Interviewer: The target is a fibronectin type-III domain-containing protein from Oscillospiraceae, possibly just one domain of it: MLKPKDGYSFSSETVITVNGEKVSAPFVGGSMYIPAVKTITMPTLIAIDVVEINDVTVSFKDGDKPVFTGKVPDGANYAYRCEWWELDSKTGAMSTDFGNFYENRITAFEAGKTYHYGVYVTTYGDVGNVRYIFTPDTKLKINGEFVNYTRYEGDESDGSDSTMWVLTDLTMTPEESTPQKHSFLDWFINLFTKVVKWVIDFIGKVC

The starting design is an 80-residue minibinder: MPRRVRGFRMRDDDGREIHLLKVLDEDGRLVFAILDAAPTPPDDPRIAMAFFDADGNVVASENRGIDDAVFEAAIARARR

This is the structural model for those sequences.
């Protein structure tokens, strides 16, 4: 038995459609009983073949703070939400202020550590009669290069075709800080300082 | 051990589709939830997030433009 919501009413002349087909609604005991489904317009599903993330910063030195610059192409049928680097499943840095690493947040990258790139994108939901979806065959291209990825998805759930939260095989190992070399400039400054001191001392002696 | 991520579709009071993403640790415990407006046009920044401790209590959250009632319902859904 289905009753109309507040502010709505039914009559014997009401045409009810389900998936574009008319449905008869009998009256029982002075109430109209109709199928439990209001008219549902089913969108055409279109699989997203390739997700592109461009302008990702992938070069860091020892001690650098994380920098997040990734973006999707103009007019893409999916939206960038966040990106991150993670050292392990609990330690990372995310492009939001309070990502899932907030207790073990990376504030500076360390040379000798290898970090993996992750990204979260979503579809726009239904756009007119169309719904773009992610599928198991959806490819990921970062800075012009295809990468392999693992979806953080263990169980099927409602909406899994509209979100793509993935850890990629793109890695970054920060460069070691370049030690300050003894430079020709340092040598020259030292020599120049000695020469200037000698000249000053000599001038003080000449009268 | 990879974390699990589950996505859900919800609707706000205006009927706009909202994506709920919940992230679980390797033991199946809820770590955080993200709620995104859909469609997500470039100038619609509606997003909310909540982080959970080991007991399932919210320990940090941010809400930018999601109705409070919708955010509360999403948190309840994420805990199930």
């Amino acid at each position: 038995m289905l009753k109309p919501k507040d502010g709505y009413s039914f009559s014997s002349e009401t045409v009810i459609t389900v998936n574009g087909e008319k449905v008869s609604a009998p009256f029982v005991g002075g109430s109209m009983y109709i199928p439990a489904v209001k008219t549902i317009t089913m969108p055409t599903l279109i699989a997203i073949d390739v997700v592109e993330i461009n302008d990702v910063t992938v070069s860091f030195k020892d001690g650098d703070k994380p920098v997040f610059t990734g973006k999707v192409p103009d007019g893409a049928n999916y939206a960038y939400r966040c990106e991150w680097w993670e050292l392990d499943s609990k330690t990372g840095a995310m492009s939001t202020d309070f990502g899932n690493f907030y207790e073990n947040r990376i504030t500076a990258f360390e040379a000798g550590k290898t970090y993996h790139y992750g990204v979260y994108v979503t579809t726009y939901g239904d756009v007119g009669n169309v719904r773009y979806i992610f599928t198991p065959d959806t490819k990921l291209k970062i800075n012009g290069e295809f990468v392999n990825y693992t979806r953080y998805e263990g169980d099927e759930s409602d909406g899994s075709d509209s979100t793509m939260w993935v850890l990629t095989d793109l890695t970054m190992t920060p460069e070691e800080s370049t030690p300050q070399k003894h430079s020709f400039l340092d040598w020259f400054i030292n020599l120049f300082t000695k020469v200037v001191k000698w000249v000053i001392d000599f001038i003080g002696k000449v009268c | 051990m990879p974390r699990r991520v589950r996505g859900f579709r919800m609707r706000d009071d205006d009927g706009r589709e909202i994506h709920l993403l919940k992230v679980l640790d390797e033991d199946g415990r809820l770590v955080f939830a993200i709620l995104d407006a859909a469609p997500t046009p470039p100038d619609d920044p509606r997003i909310a997030m909540a982080f959970f401790d080991a007991d399932g209590n919210v320990v940090a959250s941010e809400n930018r433009g999601i109705d409070d009632a919708v955010f509360e319902a999403a948190i309840a859904r994420a805990r199930r």

How does it sit?

Designer: It lays its strands against the target. Binder Val5, Leu21, Phe32 and Ile34 gather around target Trp165 and Tyr120, while binder Met49 and Phe51 cover target Phe98. The binder's first strand follows the target loop around Asp158, and binder Asp36 forms a salt bridge with target Arg81. All structures and effects here are computed by comparing predicted interfaces; none is measured.

Interviewer: Does R3Y/L21Y/P39F cost us any predicted binding?

Designer: Yes, a great deal. Binder Arg3 normally hydrogen-bonds to target Ser89, Leu21 rests on target Tyr120 and Trp165, and Pro39 meets target Tyr124. Three new aromatics may crowd these sites, but the variant has no reliable placement to show that.

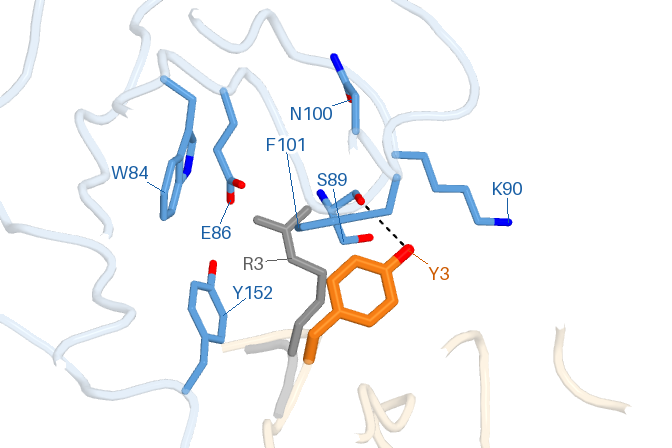
R3Y near target Ser89 and Phe101, with the old side chain gray, the new one orange and target residues blue. Here and below, any dashes link polar atoms that lie close in one sampled model; the description keeps to bonds found in a majority of the models.

Interviewer: I'm worried V5L/R46Q might wreck binding. Should I be?

Designer: No, predicted binding stays about level. Binder Leu5 touches target Tyr152 and Trp165 just as valine does, and Gln46 gives up only a glancing contact with target Arg81. Binder Phe51 slips off target Phe98. We keep the starting design.

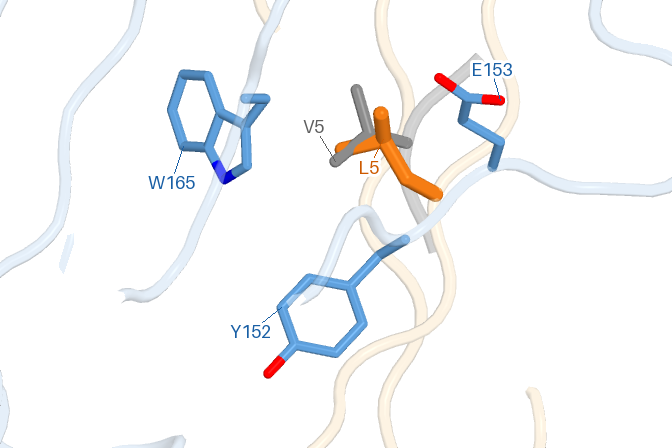
V5L beside target Tyr152 and Trp165.

Interviewer: Would P2M/R9N/H19L bind better or worse than the running best?

Designer: Worse, by prediction. Binder Pro2 and His19 only brush the target, but Arg9 forms salt bridges with target Asp158 and Asp161, which neutral asparagine cannot do. That is a plausible cause, though the variant's pose is too uncertain to check.

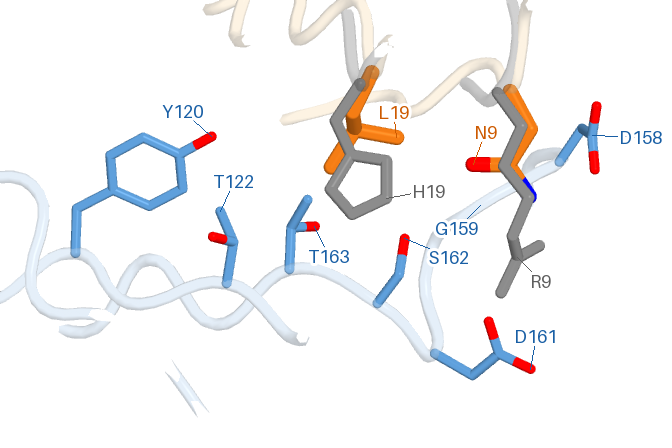
R9N/H19L laid onto the earlier pose, near target Thr122, Asp158 and Asp161.

Interviewer: Should G7T/I34F be considered a gain-of-binding variant?

Designer: Yes, the predicted gain is large, and it becomes the running best. Binder Thr7 keeps glycine's hydrogen bond to target Ser157, adds backbone bonds to Asp158 and Gly159, and both touches and hydrogen-bonds to Thr163. Threonine favors strands and offers a small hydroxyl-bearing side chain, which may suit this polar loop. Binder Phe34 stays on target Tyr120 and trades Trp165 for Phe98. As the pose shifts, binder Arg9 gains a bond to target Ser162 but loses its Asp158 salt bridge. The two mutations share the credit.

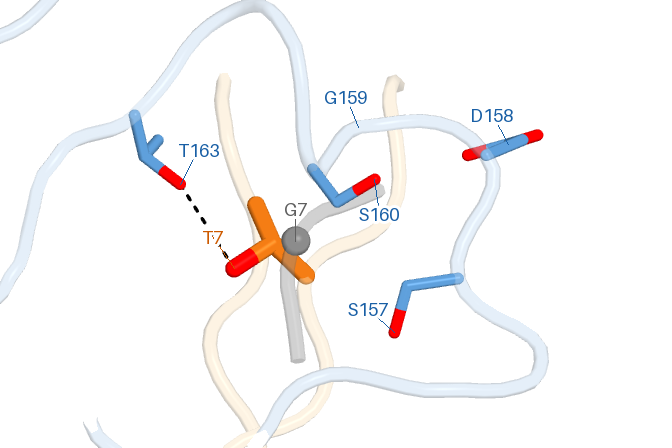
G7T among target Ser157, Asp158, Gly159 and Thr163.

Interviewer: Does R3Q/R77Y leave the modelled affinity intact?

Designer: No, it drops sharply. Binder Arg3 now only grazes target Tyr102 and Tyr152, and glutamine actually adds a hydrogen bond to the backbone of target Ser89. Binder position 77, on the helix, has no lasting contact either way. The pose moves, but these contacts don't explain the loss.

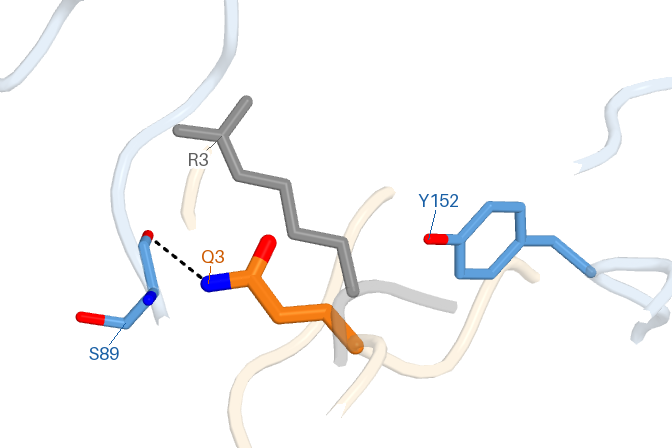
R3Q near target Ser89 and Tyr152, with the old binder laid onto the new pose.

Interviewer: In what direction, if any, would R6P/E17A/F34Y move predicted binding?

Designer: Steeply downward, with no dependable pose. Binder Arg6 hardly touches the target, but proline removes a backbone NH and could distort the strand beside Thr7. Binder Ala17 cannot keep glutamate's salt bridge to target Arg131, and Tyr34 brings a hydroxyl to a hydrophobic contact with target Phe98 and Tyr120. Any of these could matter.

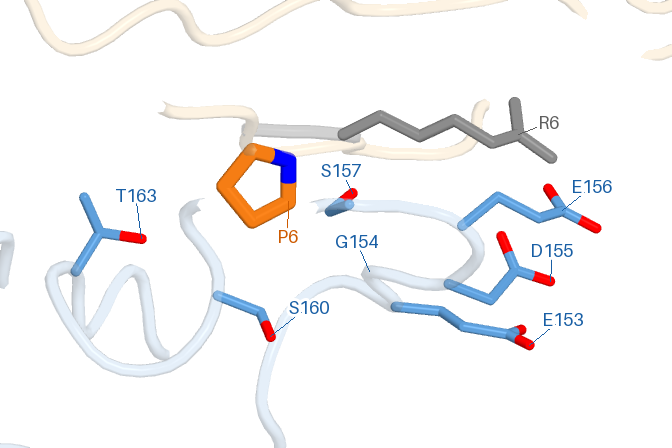
R6P laid onto the earlier pose, beside target Asp155, Glu156 and Ser157.

Interviewer: Is there a binding cost to L21F/D36S?

Designer: Yes, a large one is predicted. Binder Phe21 keeps target Tyr120 and Trp165 and also reaches Thr163, with a shift in pose. Binder Ser36 retains only a hydrogen bond to target Arg81, where aspartate has a salt bridge plus a bond to target Tyr120. The lost charge, the added bulk or both may be responsible.

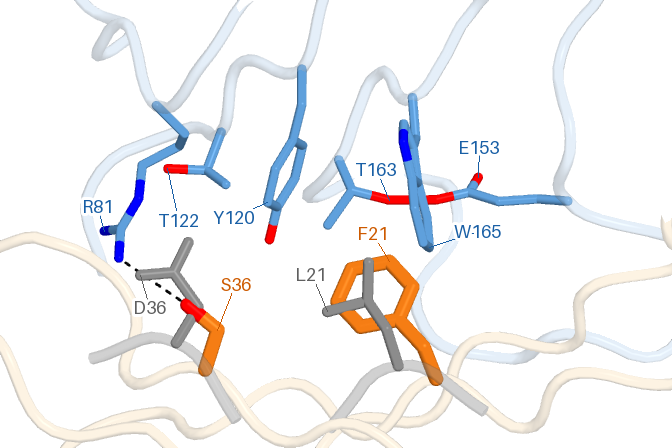
L21F/D36S facing target Arg81, Tyr120, Thr163 and Trp165.

Interviewer: Should I worry about F32T/P39I/A60N?

Designer: Yes, binding is expected to worsen greatly. Binder Thr32 still touches target Phe101, Ile39 still touches target Tyr124, and Asn60 newly reaches target Phe98. However, the binder shifts and its Val5 loses a backbone bond to target Glu153. Threonine offers less hydrophobic surface than phenylalanine, and isoleucine lacks proline's rigidity, so the new contacts may be poor substitutes.

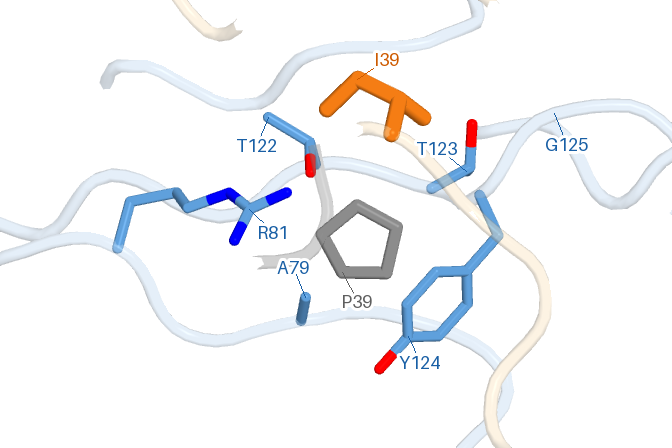
P39I near target Thr123, Tyr124 and Gly125.

Interviewer: How would R9L/A38E/F51L compare with the running best?

Designer: Far worse in the prediction, and it has no trustworthy placement. Binder Arg9, despite lying near the like charge of target Arg131, bonds to target Asp158, Asp161 and Ser162. Leucine's side chain can supply neither charge nor hydrogen bonds. Binder Leu51 also removes a ring that lies against target Phe101, and Glu38 adds charge where alanine has no stable contact. I suspect position 9, but it isn't isolated.

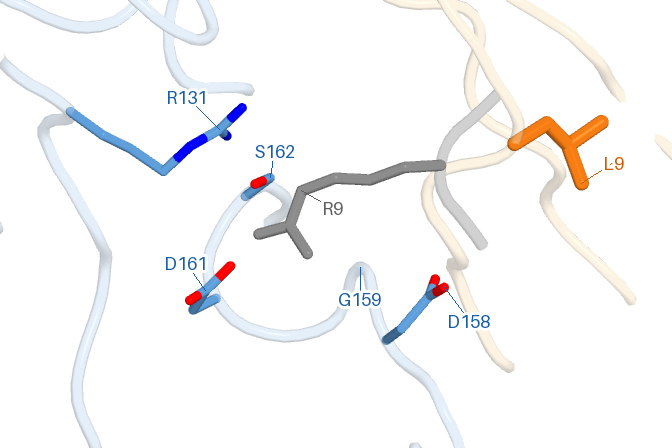
R9L laid onto the earlier pose, near target Arg131, Asp158, Asp161 and Ser162.

Interviewer: Does T7Y/F34I count as a gain of binding?

Designer: No, it is a large predicted loss. Binder Tyr7 lies against target Gly159, Ser160 and Thr163 but loses all of threonine's hydrogen bonds, and the pose changes. Binder Ile34 returns to target Tyr120 and Trp165, leaving Phe98. The ring at position 7 may be too bulky to let the backbones pair, although the reversion at 34 could also contribute.

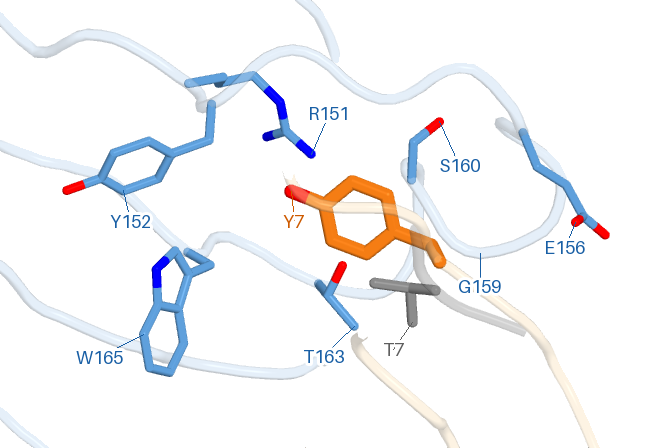
T7Y against target Gly159, Ser160 and Thr163.

Interviewer: Is affinity preserved with T7F/F32R/F34I?

Designer: No, computed affinity drops. Binder Phe7 keeps the bond to target Ser157 but loses those to Asp158, Gly159 and Thr163, again suggesting that a ring fits poorly. In the shifted pose, binder Arg32 only skims target Met94 and Phe101, and Ile34 touches just target Trp165, so hydrophobic contact also thins.

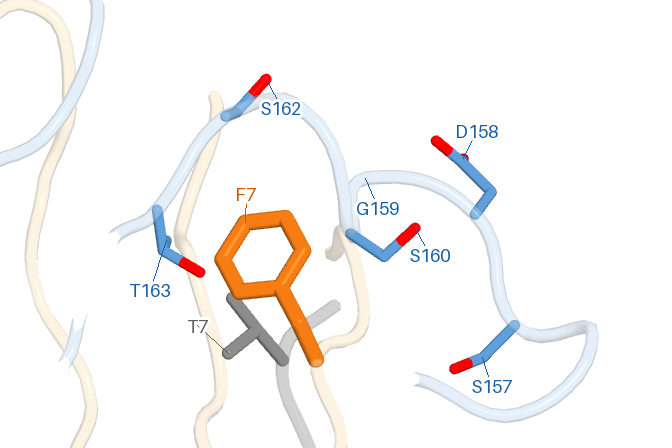
T7F alongside target Ser157, Gly159, Ser162 and Thr163.

Interviewer: Which way would L21F/A38R move binding?

Designer: Far downward, according to the prediction. Binder Arg38 gains contact with target Thr122 and a bond to the backbone of Ser162. Binder Phe21 again reaches target Thr163, while the pose shifts, Thr7 loses its hold on that same residue, and Val5 loses its backbone bond to target Glu153. The larger side chains may displace the first strand.

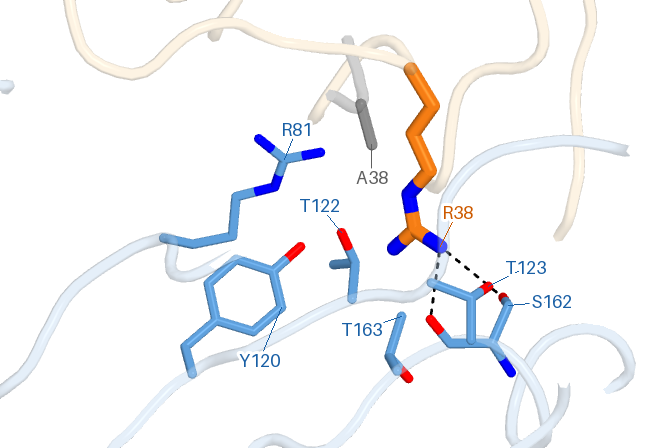
A38R near target Thr122 and Ser162.

Interviewer: Do we give up any binding with P39Q/E62R?

Designer: No, it gains predicted binding and becomes the running best. Binder Gln39 replaces proline's contact with target Tyr124 with hydrogen bonds to the backbone of Tyr124 and Asp126. Binder Arg62 lies against target Phe98, which glutamate no longer reaches, though binder Phe34 loses that ring. Arginine's flat, charged tip suits aromatic faces, so either mutation could be helping.

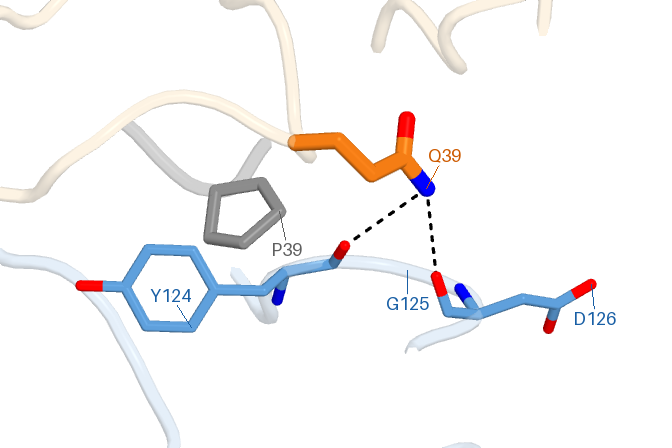
P39Q beside target Tyr124, Gly125 and Asp126, with the old binder laid onto the new pose.

Interviewer: Might V5I/V23F/T40S wreck binding?

Designer: No, it is predicted to enhance it, giving a new running best. Binder Ile5 touches target Tyr152 and Trp165, giving up valine's backbone bond to Tyr152. Binder Phe23 settles on target Trp165, which valine scarcely reaches, and Ser40 hydrogen-bonds to target Arg81, where threonine only grazes Tyr124. Binder Met1 also joins target Trp84, Ser89 and Trp165. Fuller burial of Trp165 and the Arg81 bonds may outweigh the losses, which include binder Thr7's hydrogen bond to target Thr163.

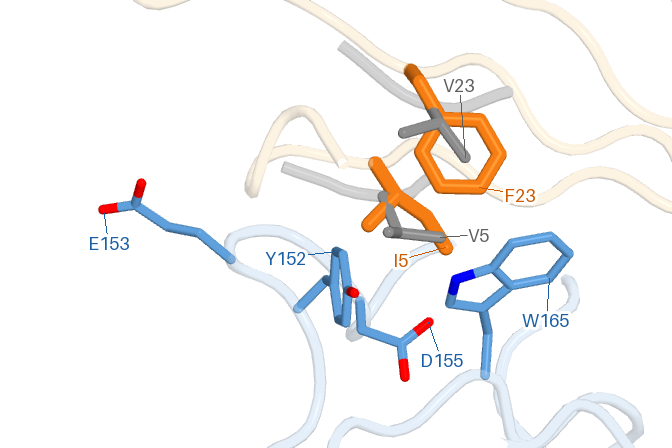
V5I/V23F around target Tyr152 and Trp165.

Interviewer: Would A38K/F51L bind better or worse than the running best?

Designer: Worse, as modelled. Binder Ala38 now has a backbone bond to target Arg81, and lysine swaps it for a bond to Thr122 while staying on Tyr124. Binder Leu51 loses phenylalanine's contact with target Gly99 and Asn100. Binder Arg9 regains its salt bridge to target Asp158, but Thr7 loosens from target Gly159 and Thr163, so the gains apparently don't cover the losses.

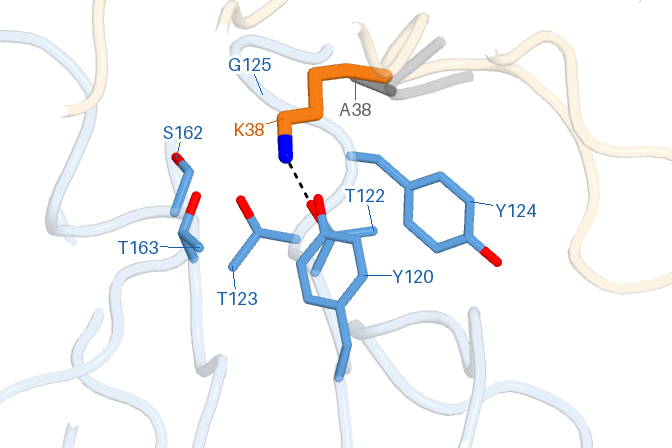
A38K near target Thr122, Tyr124 and Gly125.

Interviewer: Which design comes out best overall?

Designer: The one carrying V5I/G7T/V23F/I34F/P39Q/T40S/E62R. Its interface is confidently modelled, and it is predicted to bind far better than the start: MPRRIRTFRMRDDDGREIHLLKFLDEDGRLVFAFLDAAQSPPDDPRIAMAFFDADGNVVASRNRGIDDAVFEAAIARARR

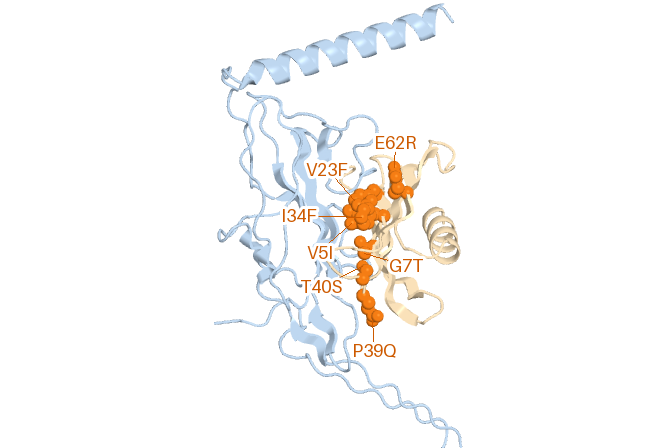
The whole final complex, with the target pale blue, the binder pale orange and side chains that differ from the start as orange spheres.

Interviewer: So what does this target want from a binder?

Designer: The predictions favor hydrophobic cover over target Trp165 and Tyr120, supplied by binder Met1, Ile5, Leu21, Phe23 and Phe34. Along the target loop from Ser157 to Thr163, they favor a small threonine at binder position 7 and a positive, hydrogen-bonding arginine at 9. Target Arg81 is held by the binder's acidic Asp36, small Ser40 and the backbones of Ala37 and Ala38, while target Arg131 pairs with binder Glu17. Binder Met49, Phe51 and Arg62 cover the target loop around Phe98. Gln39 is carried along, but its bonds don't persist in the final model.

The predictions disfavor rings at binder positions 7 and 21, long charged side chains at 38, proline at 6, smaller or polar replacements for Phe32 and Phe51, and removing the charge at 9, 17 or 36. Every variant combines mutations, so these preferences are inferences about individual positions.